A nanobody against small ubiquitin-related modifier, in questions and answers

The starting design is a nanobody of 124 residues that lays its CDR3 loop along a strand of the target, small ubiquitin-related modifier from Erythranthe guttata. All structures and effects described here are computational predictions, judged at the interface rather than measured.

Target: MSTSGEEENQKPIAQPGYVNIKVNSQDGKQVFFRINRNTPLKKLMCAYRAKESLDNSIVFLFNGGRIRETHTPDKLEMKDGDEIDAMSNQIGGATSTDHA

Starting nanobody: EVQLVESGGGLVRAGGSLRLSCAASLRGLDSDDYDVGWFRQDPGKEREFVAAISLGSGYTSYPDSVKGRFTISKDNARNAVYLQMNNLKPEDTAVYYCAVFAPVEPPSGENIYWGQGTQVTVSS

The predicted pose of the binder on its target:
């Protein structure tokens, strides 16, 4: 059952404690997730990499800052419809082990 | 493998209480990686979120319509999640479903495991 999957002309089902996040790929596509506000964003990063068949070279940015794997949506004050940018490791500075 | 067995539904007078149980077998899976929720549905309507608990952290969430009346809890030793429903109103009448899902899901919901549902009827 996908109560949040009514995309045309509908509002999302209200689910307090969860937030709907868009992940922007470098090719212009968006990948959508619903994530528990208390869950480390490592889980979203892993789910995105798995869905897109990507490796640990991808870095994730929110409001221009790198997301640490221990951040949660609540800590970053994310709201429904907020966007994360997934970018190849062209920005530099990140190690593959820290992206796990 | 995921198996869900719901129980505790029934007929109750307005103002009464019921406790729903969801026996959640997550064989071969790390339960700390999952959330358990309760949803309810009237015929012809969309399912409505009622409560969720993270099995790892114990984090809980509720919509305003049930906050203060319903409490979700877990018992790790029994692999069970409970929904205590107090001060029941006729508007709470619905089929209640237990669900197990990852705390990160695509919106399609394809990775949600559902129970068969248990009827709760609140009479005036």
């Amino acid at each position: 059952m996908s109560t949040s999957g009514e995309e045309e002309n509908q509002k999302p089902i209200a689910q307090p404690g969860y937030v709907n996040i868009k992940v922007n790929s470098q090719d212009g596509k968006q990948v959508f997730f619903r994530i528990n506000r208390n869950t480390p964003l490592k889980k979203l990063m892993c789910a995105y990499r798995a869905k897109e068949s990507l490796d640990n070279s991808i870095v994730f940015l929110f409001n221009g800052g790198r997301i640490r794997e221990t951040h949660t949506p609540d800590k970053l004050e994310m709201k429904d419809g907020d966007e994360i940018d997934a970018m190849s490791n062209q920005i530099g500075g990140a190690t593959s082990t820290d992206h796990a | 493998e995921v198996q869900l067995v719901e129980s505790g539904g029934g007929l109750v007078r307005a103002g009464g209480s019921l406790r729903l149980s969801c026996a959640a077998s997550l064989r071969g899976l790390d339960s700390d990686d999952y959330d358990v929720g309760w949803f309810r549905q009237d015929p012809g309507k969309e399912r409505e979120f009622v409560a969720a608990i993270s099995l790892g952290s114990g984090y809980t969430s509720y919509p305003d319509s049930v906050k203060g009346r319903f409490t979700i809890s877990k018992d790790n030793a029994r692999n069970a999640v409970y929904l205590q429903m107090n001060n029941l109103k006729p508007e709470d009448t619905a089929v209640y479903y237990c669900a197990v899902f990852a705390p990160v899901e695509p919106p399609s919901g394809e990775n949600i495991y559902w129970g068969q549902g248990t009827q709760v009827t609140v009479s005036s």

Numbering runs sequentially along each chain, not by an antibody scheme, and substitutions are always in the nanobody.

In CDR3, P103 and E105 form backbone hydrogen bonds with target N36 and R34, while V104 nestles among target F33, I35, K43 and L44. In CDR1, D33 makes a salt bridge with target K43, and D35 hydrogen-bonds to target Y18 and N36. CDR2 and the framework cover target Q15 to Y18, with CDR2 also reaching N36 and N38.

Q: What does S54M do in CDR2?

A: Predicted binding is weaker. Serine only grazes target N36, and the methionine variant cannot be placed reliably. The longer side chain may not fit, though no contacts are available to show this.

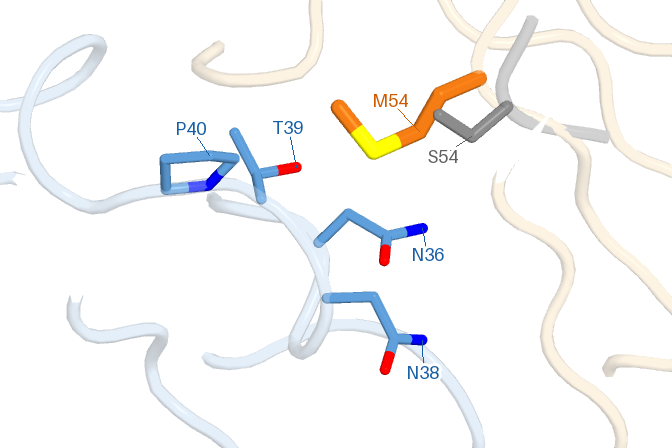
S54M beside target N36, N38, T39 and P40, with the old side chain gray, the new one orange and target residues blue. Dashes in these pictures mark polar contacts in a single prediction; the discussion ignores those that don't recur across predictions.

Q: How does A52G+E105A, spanning CDR2 and CDR3, fare?

A: The calculation strongly disfavors it. A52 rests on target Y18, and E105 bonds to target R34 through its backbone, which alanine could also do. Glycine might loosen CDR2, but the variant's placement is too uncertain to blame either substitution.

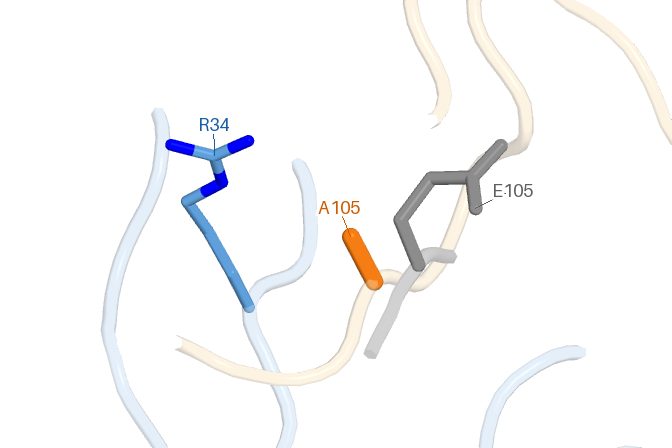
E105A with target R34.

Q: What about P103A+E105K+I112A, all in CDR3?

A: Predicted binding weakens, again without a dependable structure. Positions 103 and 105 pair with the target strand, whereas I112 has no lasting contact. Lysine could be repelled by target R34, but that remains a guess.

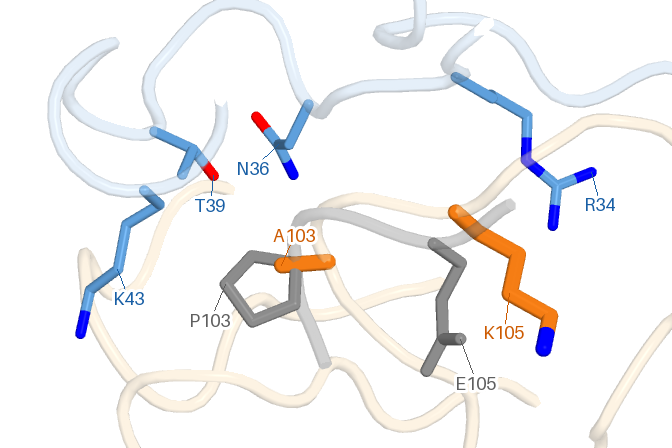
P103A and E105K with target R34, N36, T39 and K43.

Q: And I112Y by itself?

A: The calculation favors it. Where isoleucine has no consistent partner, tyrosine hydrogen-bonds to target Q15 and R34. Its reach and polar hydroxyl probably suit these polar neighbors. This variant becomes the best design so far.

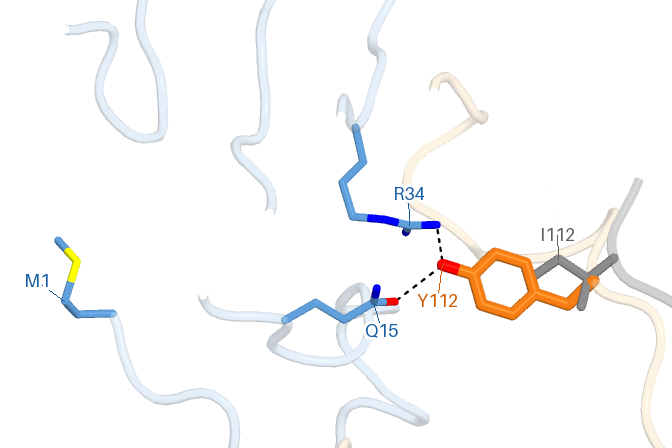
I112Y with target M1, Q15 and R34.

Q: With Y112 in place, what follows from Y59F+V104P+G109L?

A: Predicted binding is weaker. F59 in CDR2 still lies against target N36 and N38, P104 keeps valine's neighbors, and L109 in CDR3 finds target I13. However, P103 loses its backbone bond to target N36 and its contact with T39. A second consecutive proline may distort the loop, although no variant tests it alone.

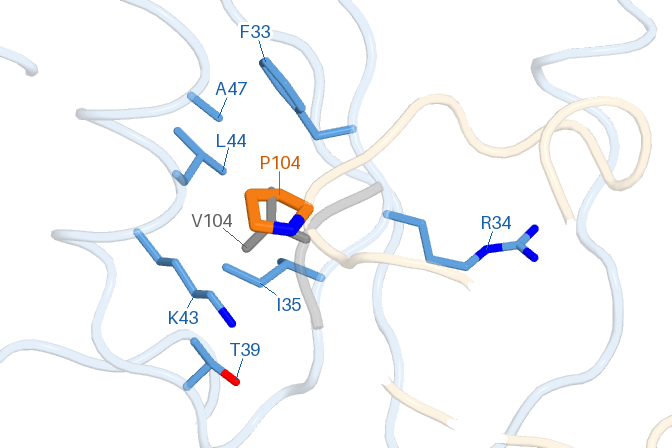
V104P among target F33, R34, I35, T39, K43, L44 and A47.

Q: How does S61N+P103G compare with the best design so far?

A: It is disfavored by the calculation. N61 in CDR2 sits more closely against target G17, but Y59 loses touch with target N36. G103 keeps the backbone bond to that residue while giving up target T39. Lost packing and a floppier loop could explain the result.

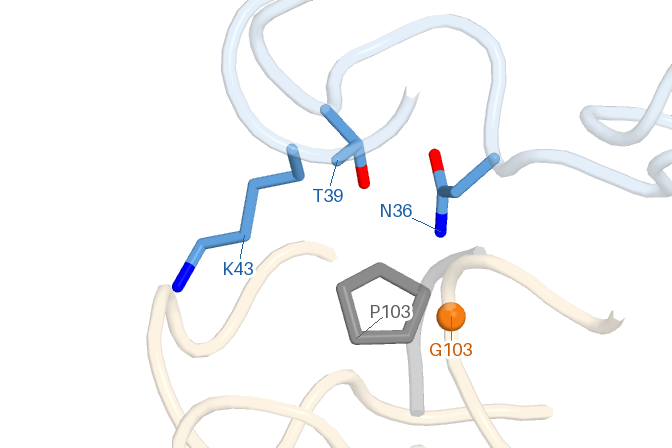
P103G with target N36, T39 and K43.

Q: What happens with P103I+P107D in CDR3?

A: Predicted binding comes out weaker, and the nanobody shifts on the target. The backbone bond at 103 moves from target N36 to R34, and E105 now pairs with target F32. D107 gains a salt bridge with target K51 but abandons proline's contacts with target F32, F33 and R34. D35 also loses its bond to target N36. The altered strand pairing apparently costs more than the salt bridge returns.

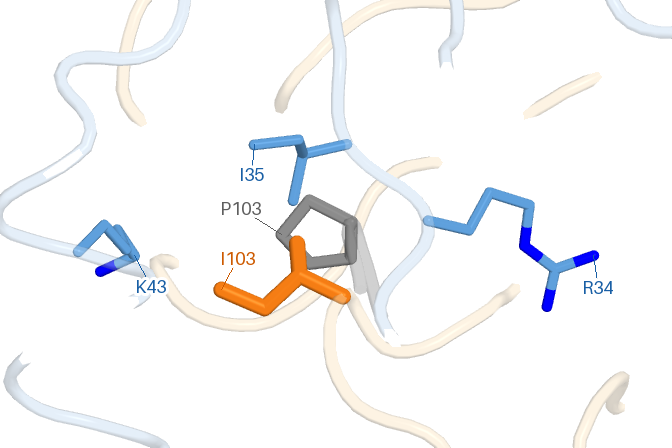
P103I with target R34, I35 and K43, the old binder laid onto the new pose.

Q: What is the effect of Y59Q+V104W?

A: Predicted binding is much weaker, and no trustworthy arrangement emerges. Tryptophan may be too bulky for valine's niche among target F33, I35, K43 and L44. Glutamine also removes the ring covering target N36 and N38, so either could be responsible.

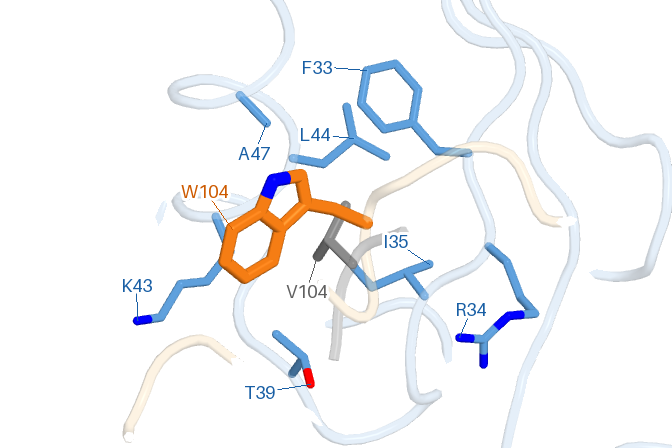
V104W among target F33, R34, I35, T39, K43, L44 and A47.

Q: Where does Y59F+V104I+P107R land?

A: The calculation disfavors it. F59 and I104 preserve their predecessors' contacts, but R107 merely brushes target Q10 and F32, where proline lies against F32 and F33 and bonds to R34. That loss is the likeliest cause, since a long, charged side chain may settle poorly beside these aromatic residues.

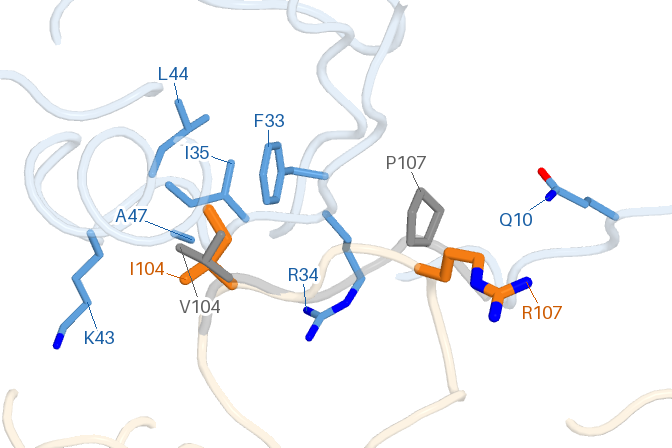
V104I and P107R with target Q10, F33, R34, I35, K43, L44 and A47.

Q: What does P103V do alone?

A: Predicted binding is essentially unchanged. Valine keeps the backbone bond to target N36 and the contact with T39, and also touches target K43. It appears to fill proline's role adequately. The I112Y variant remains the best design so far.

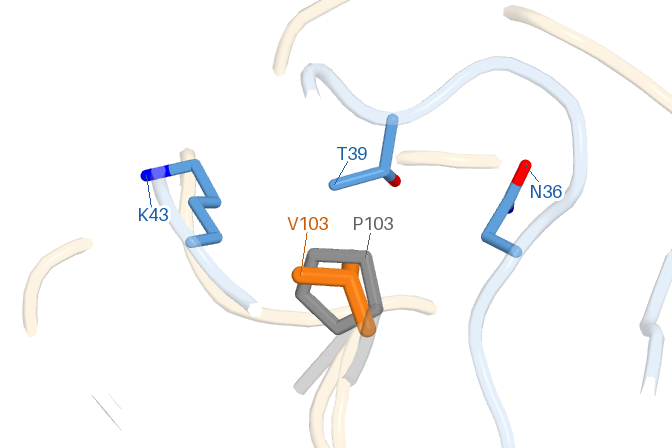
P103V with target N36, T39 and K43.

Q: And the CDR3 combination P103V+G109E+E110Y?

A: Predicted binding is stronger. V103 holds target N36 and T39 as proline does, while E109 and Y110 only skim target Q10. Nearby, E105 gains a salt bridge with target R34. Since P103V alone is neutral, the other substitutions probably matter, perhaps by reshaping the loop. All three carry forward.

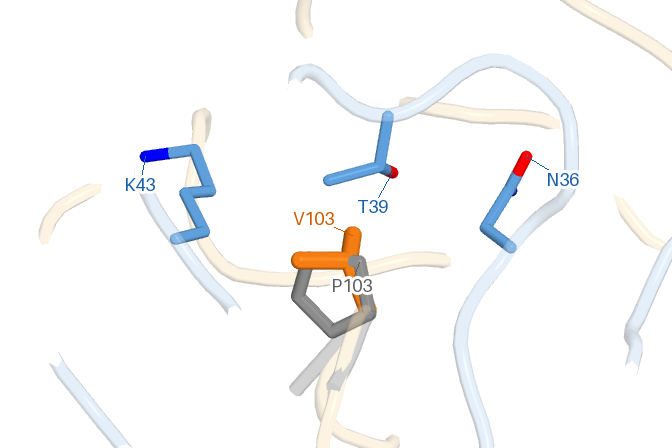
P103V, in this combination, with target N36, T39 and K43.

Q: On that background, how does E105S+P107I fare?

A: It is favored by the calculation. S105 gives up the salt bridge with target R34 but keeps the backbone bond. I107 extends proline's packing from target F32 and F33 to P12, N20 and R34, and adds a backbone bond with F32. Unlike proline, isoleucine has a backbone NH, which plausibly helps lengthen the strand pairing.

Elsewhere, E109 forms a salt bridge with target K51 and S108 bonds to target N9, although Y112 loses its bond to target R34. Neither substitution is tested alone, and both join the best design so far.

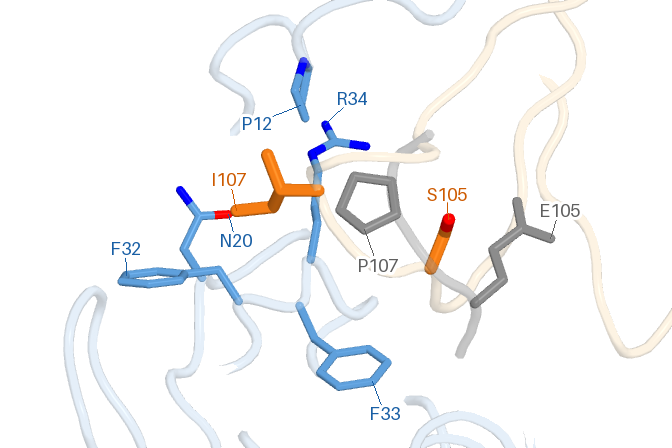
P107I and E105S with target P12, N20, F32, F33 and R34.

Q: What comes of S54Y+A102W+P106L, across CDR2 and CDR3?

A: Predicted binding is far weaker. S54 by now hydrogen-bonds to target N36, and tyrosine trades that for contact with target N38. W102 gains a backbone bond to target Y18, and L106 keeps proline's contacts with target F33 and K51. Further along, E109 loses its salt bridge, and Y110 and Y112 lose contacts with target Q10. The added bulk may unsettle the loop.

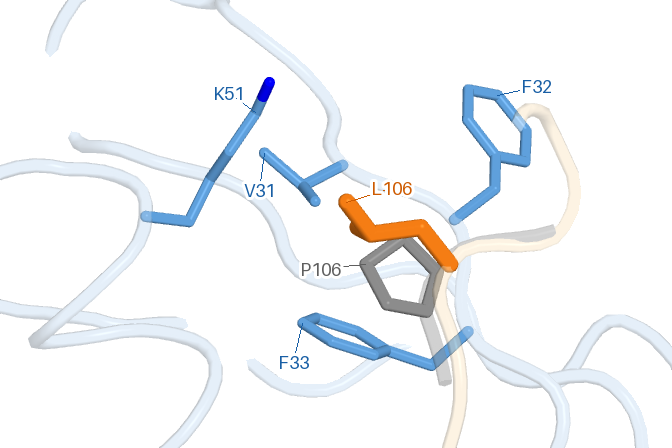
P106L with target V31, F32, F33 and K51.

Q: Does I107L change anything?

A: The calculation rates it about the same, so isoleucine stays. Leucine retains the backbone bond with target F32 and lies against P12 and F32, but no longer against N20, F33 or R34. Those extra contacts seem dispensable.

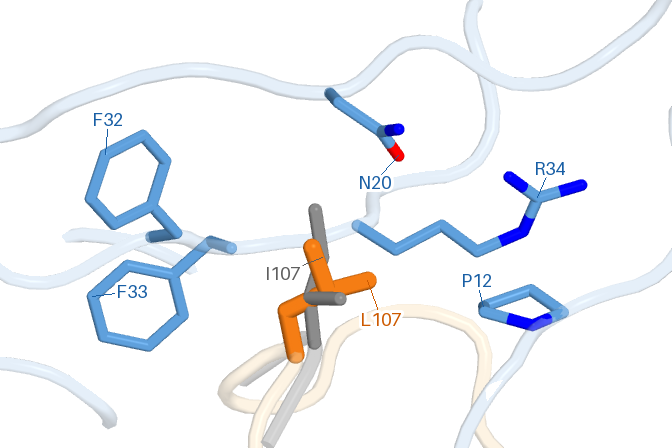
I107L with target P12, N20, F32, F33 and R34.

Q: What about I107V?

A: Predicted binding holds roughly level, and isoleucine again stays. The smaller valine leaves target P12 and N20 but still touches F32, F33 and R34. The backbone bond with target F32 persists, suggesting it matters more than exact side-chain shape.

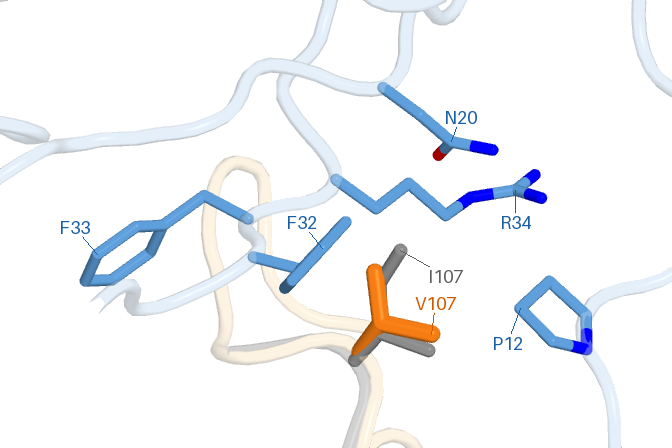
I107V with target P12, N20, F32, F33 and R34.

Q: How does S108Q in CDR3 fare?

A: Predicted binding hardly moves, and serine is kept. Glutamine loses the backbone bond to target N9 and finds no regular partner. Hydrogen bonds from Y110, N111 and Y112 to target Q10 also vanish, so these links to the target's N-terminal loop probably contribute little.

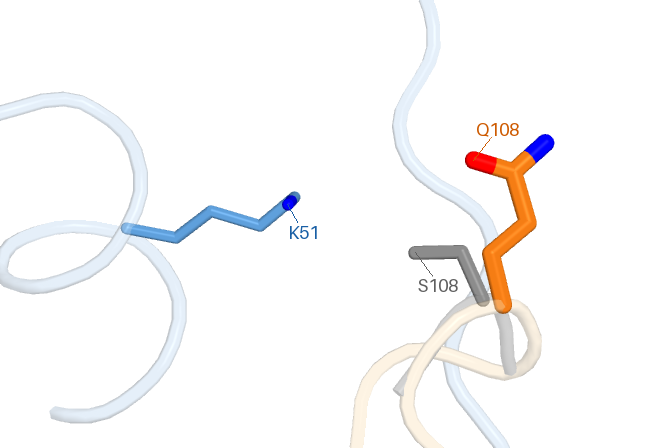
S108Q with target K51.

The best design overall carries P103V+E105S+P107I+G109E+E110Y+I112Y. Its predicted binding is far stronger than the starting design's, and its interface is modelled with confidence.

Final nanobody: EVQLVESGGGLVRAGGSLRLSCAASLRGLDSDDYDVGWFRQDPGKEREFVAAISLGSGYTSYPDSVKGRFTISKDNARNAVYLQMNNLKPEDTAVYYCAVFAVVSPISEYNYYWGQGTQVTVSS

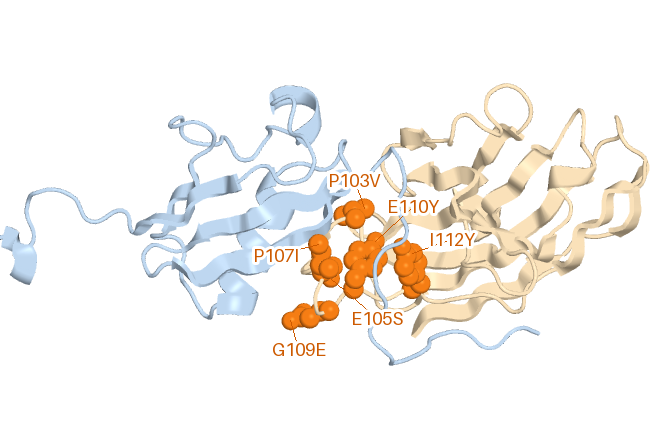
The whole final complex, with the target pale blue, the nanobody pale orange and side chains that differ from the start as orange spheres.

For this target, the predictions favor a CDR3 whose backbone at 103, 105 and 107 pairs with target N36, R34 and F32. Proline or valine suits 103, and serine serves at 105. Position 107 takes a medium nonpolar side chain, with isoleucine, leucine and valine about equal. Valine at 104 fits among target I35, K43 and L44, though its replacements are tested only in combinations.

Around this core, the favored design has tyrosines at 110 and 112 against the target's N-terminal loop, and acidic residues at 33 and 109 facing target K43 and K51. It also keeps D35, S54 and Y59 around target N36. Of these, only Y112 shows a predicted gain as a single substitution.

The predictions argue against bulk at 54 and, less certainly because other substitutions accompany them, against charge at 107, glycine or alanine at 103, tryptophan or proline at 104, and changes that shift the strand pairing.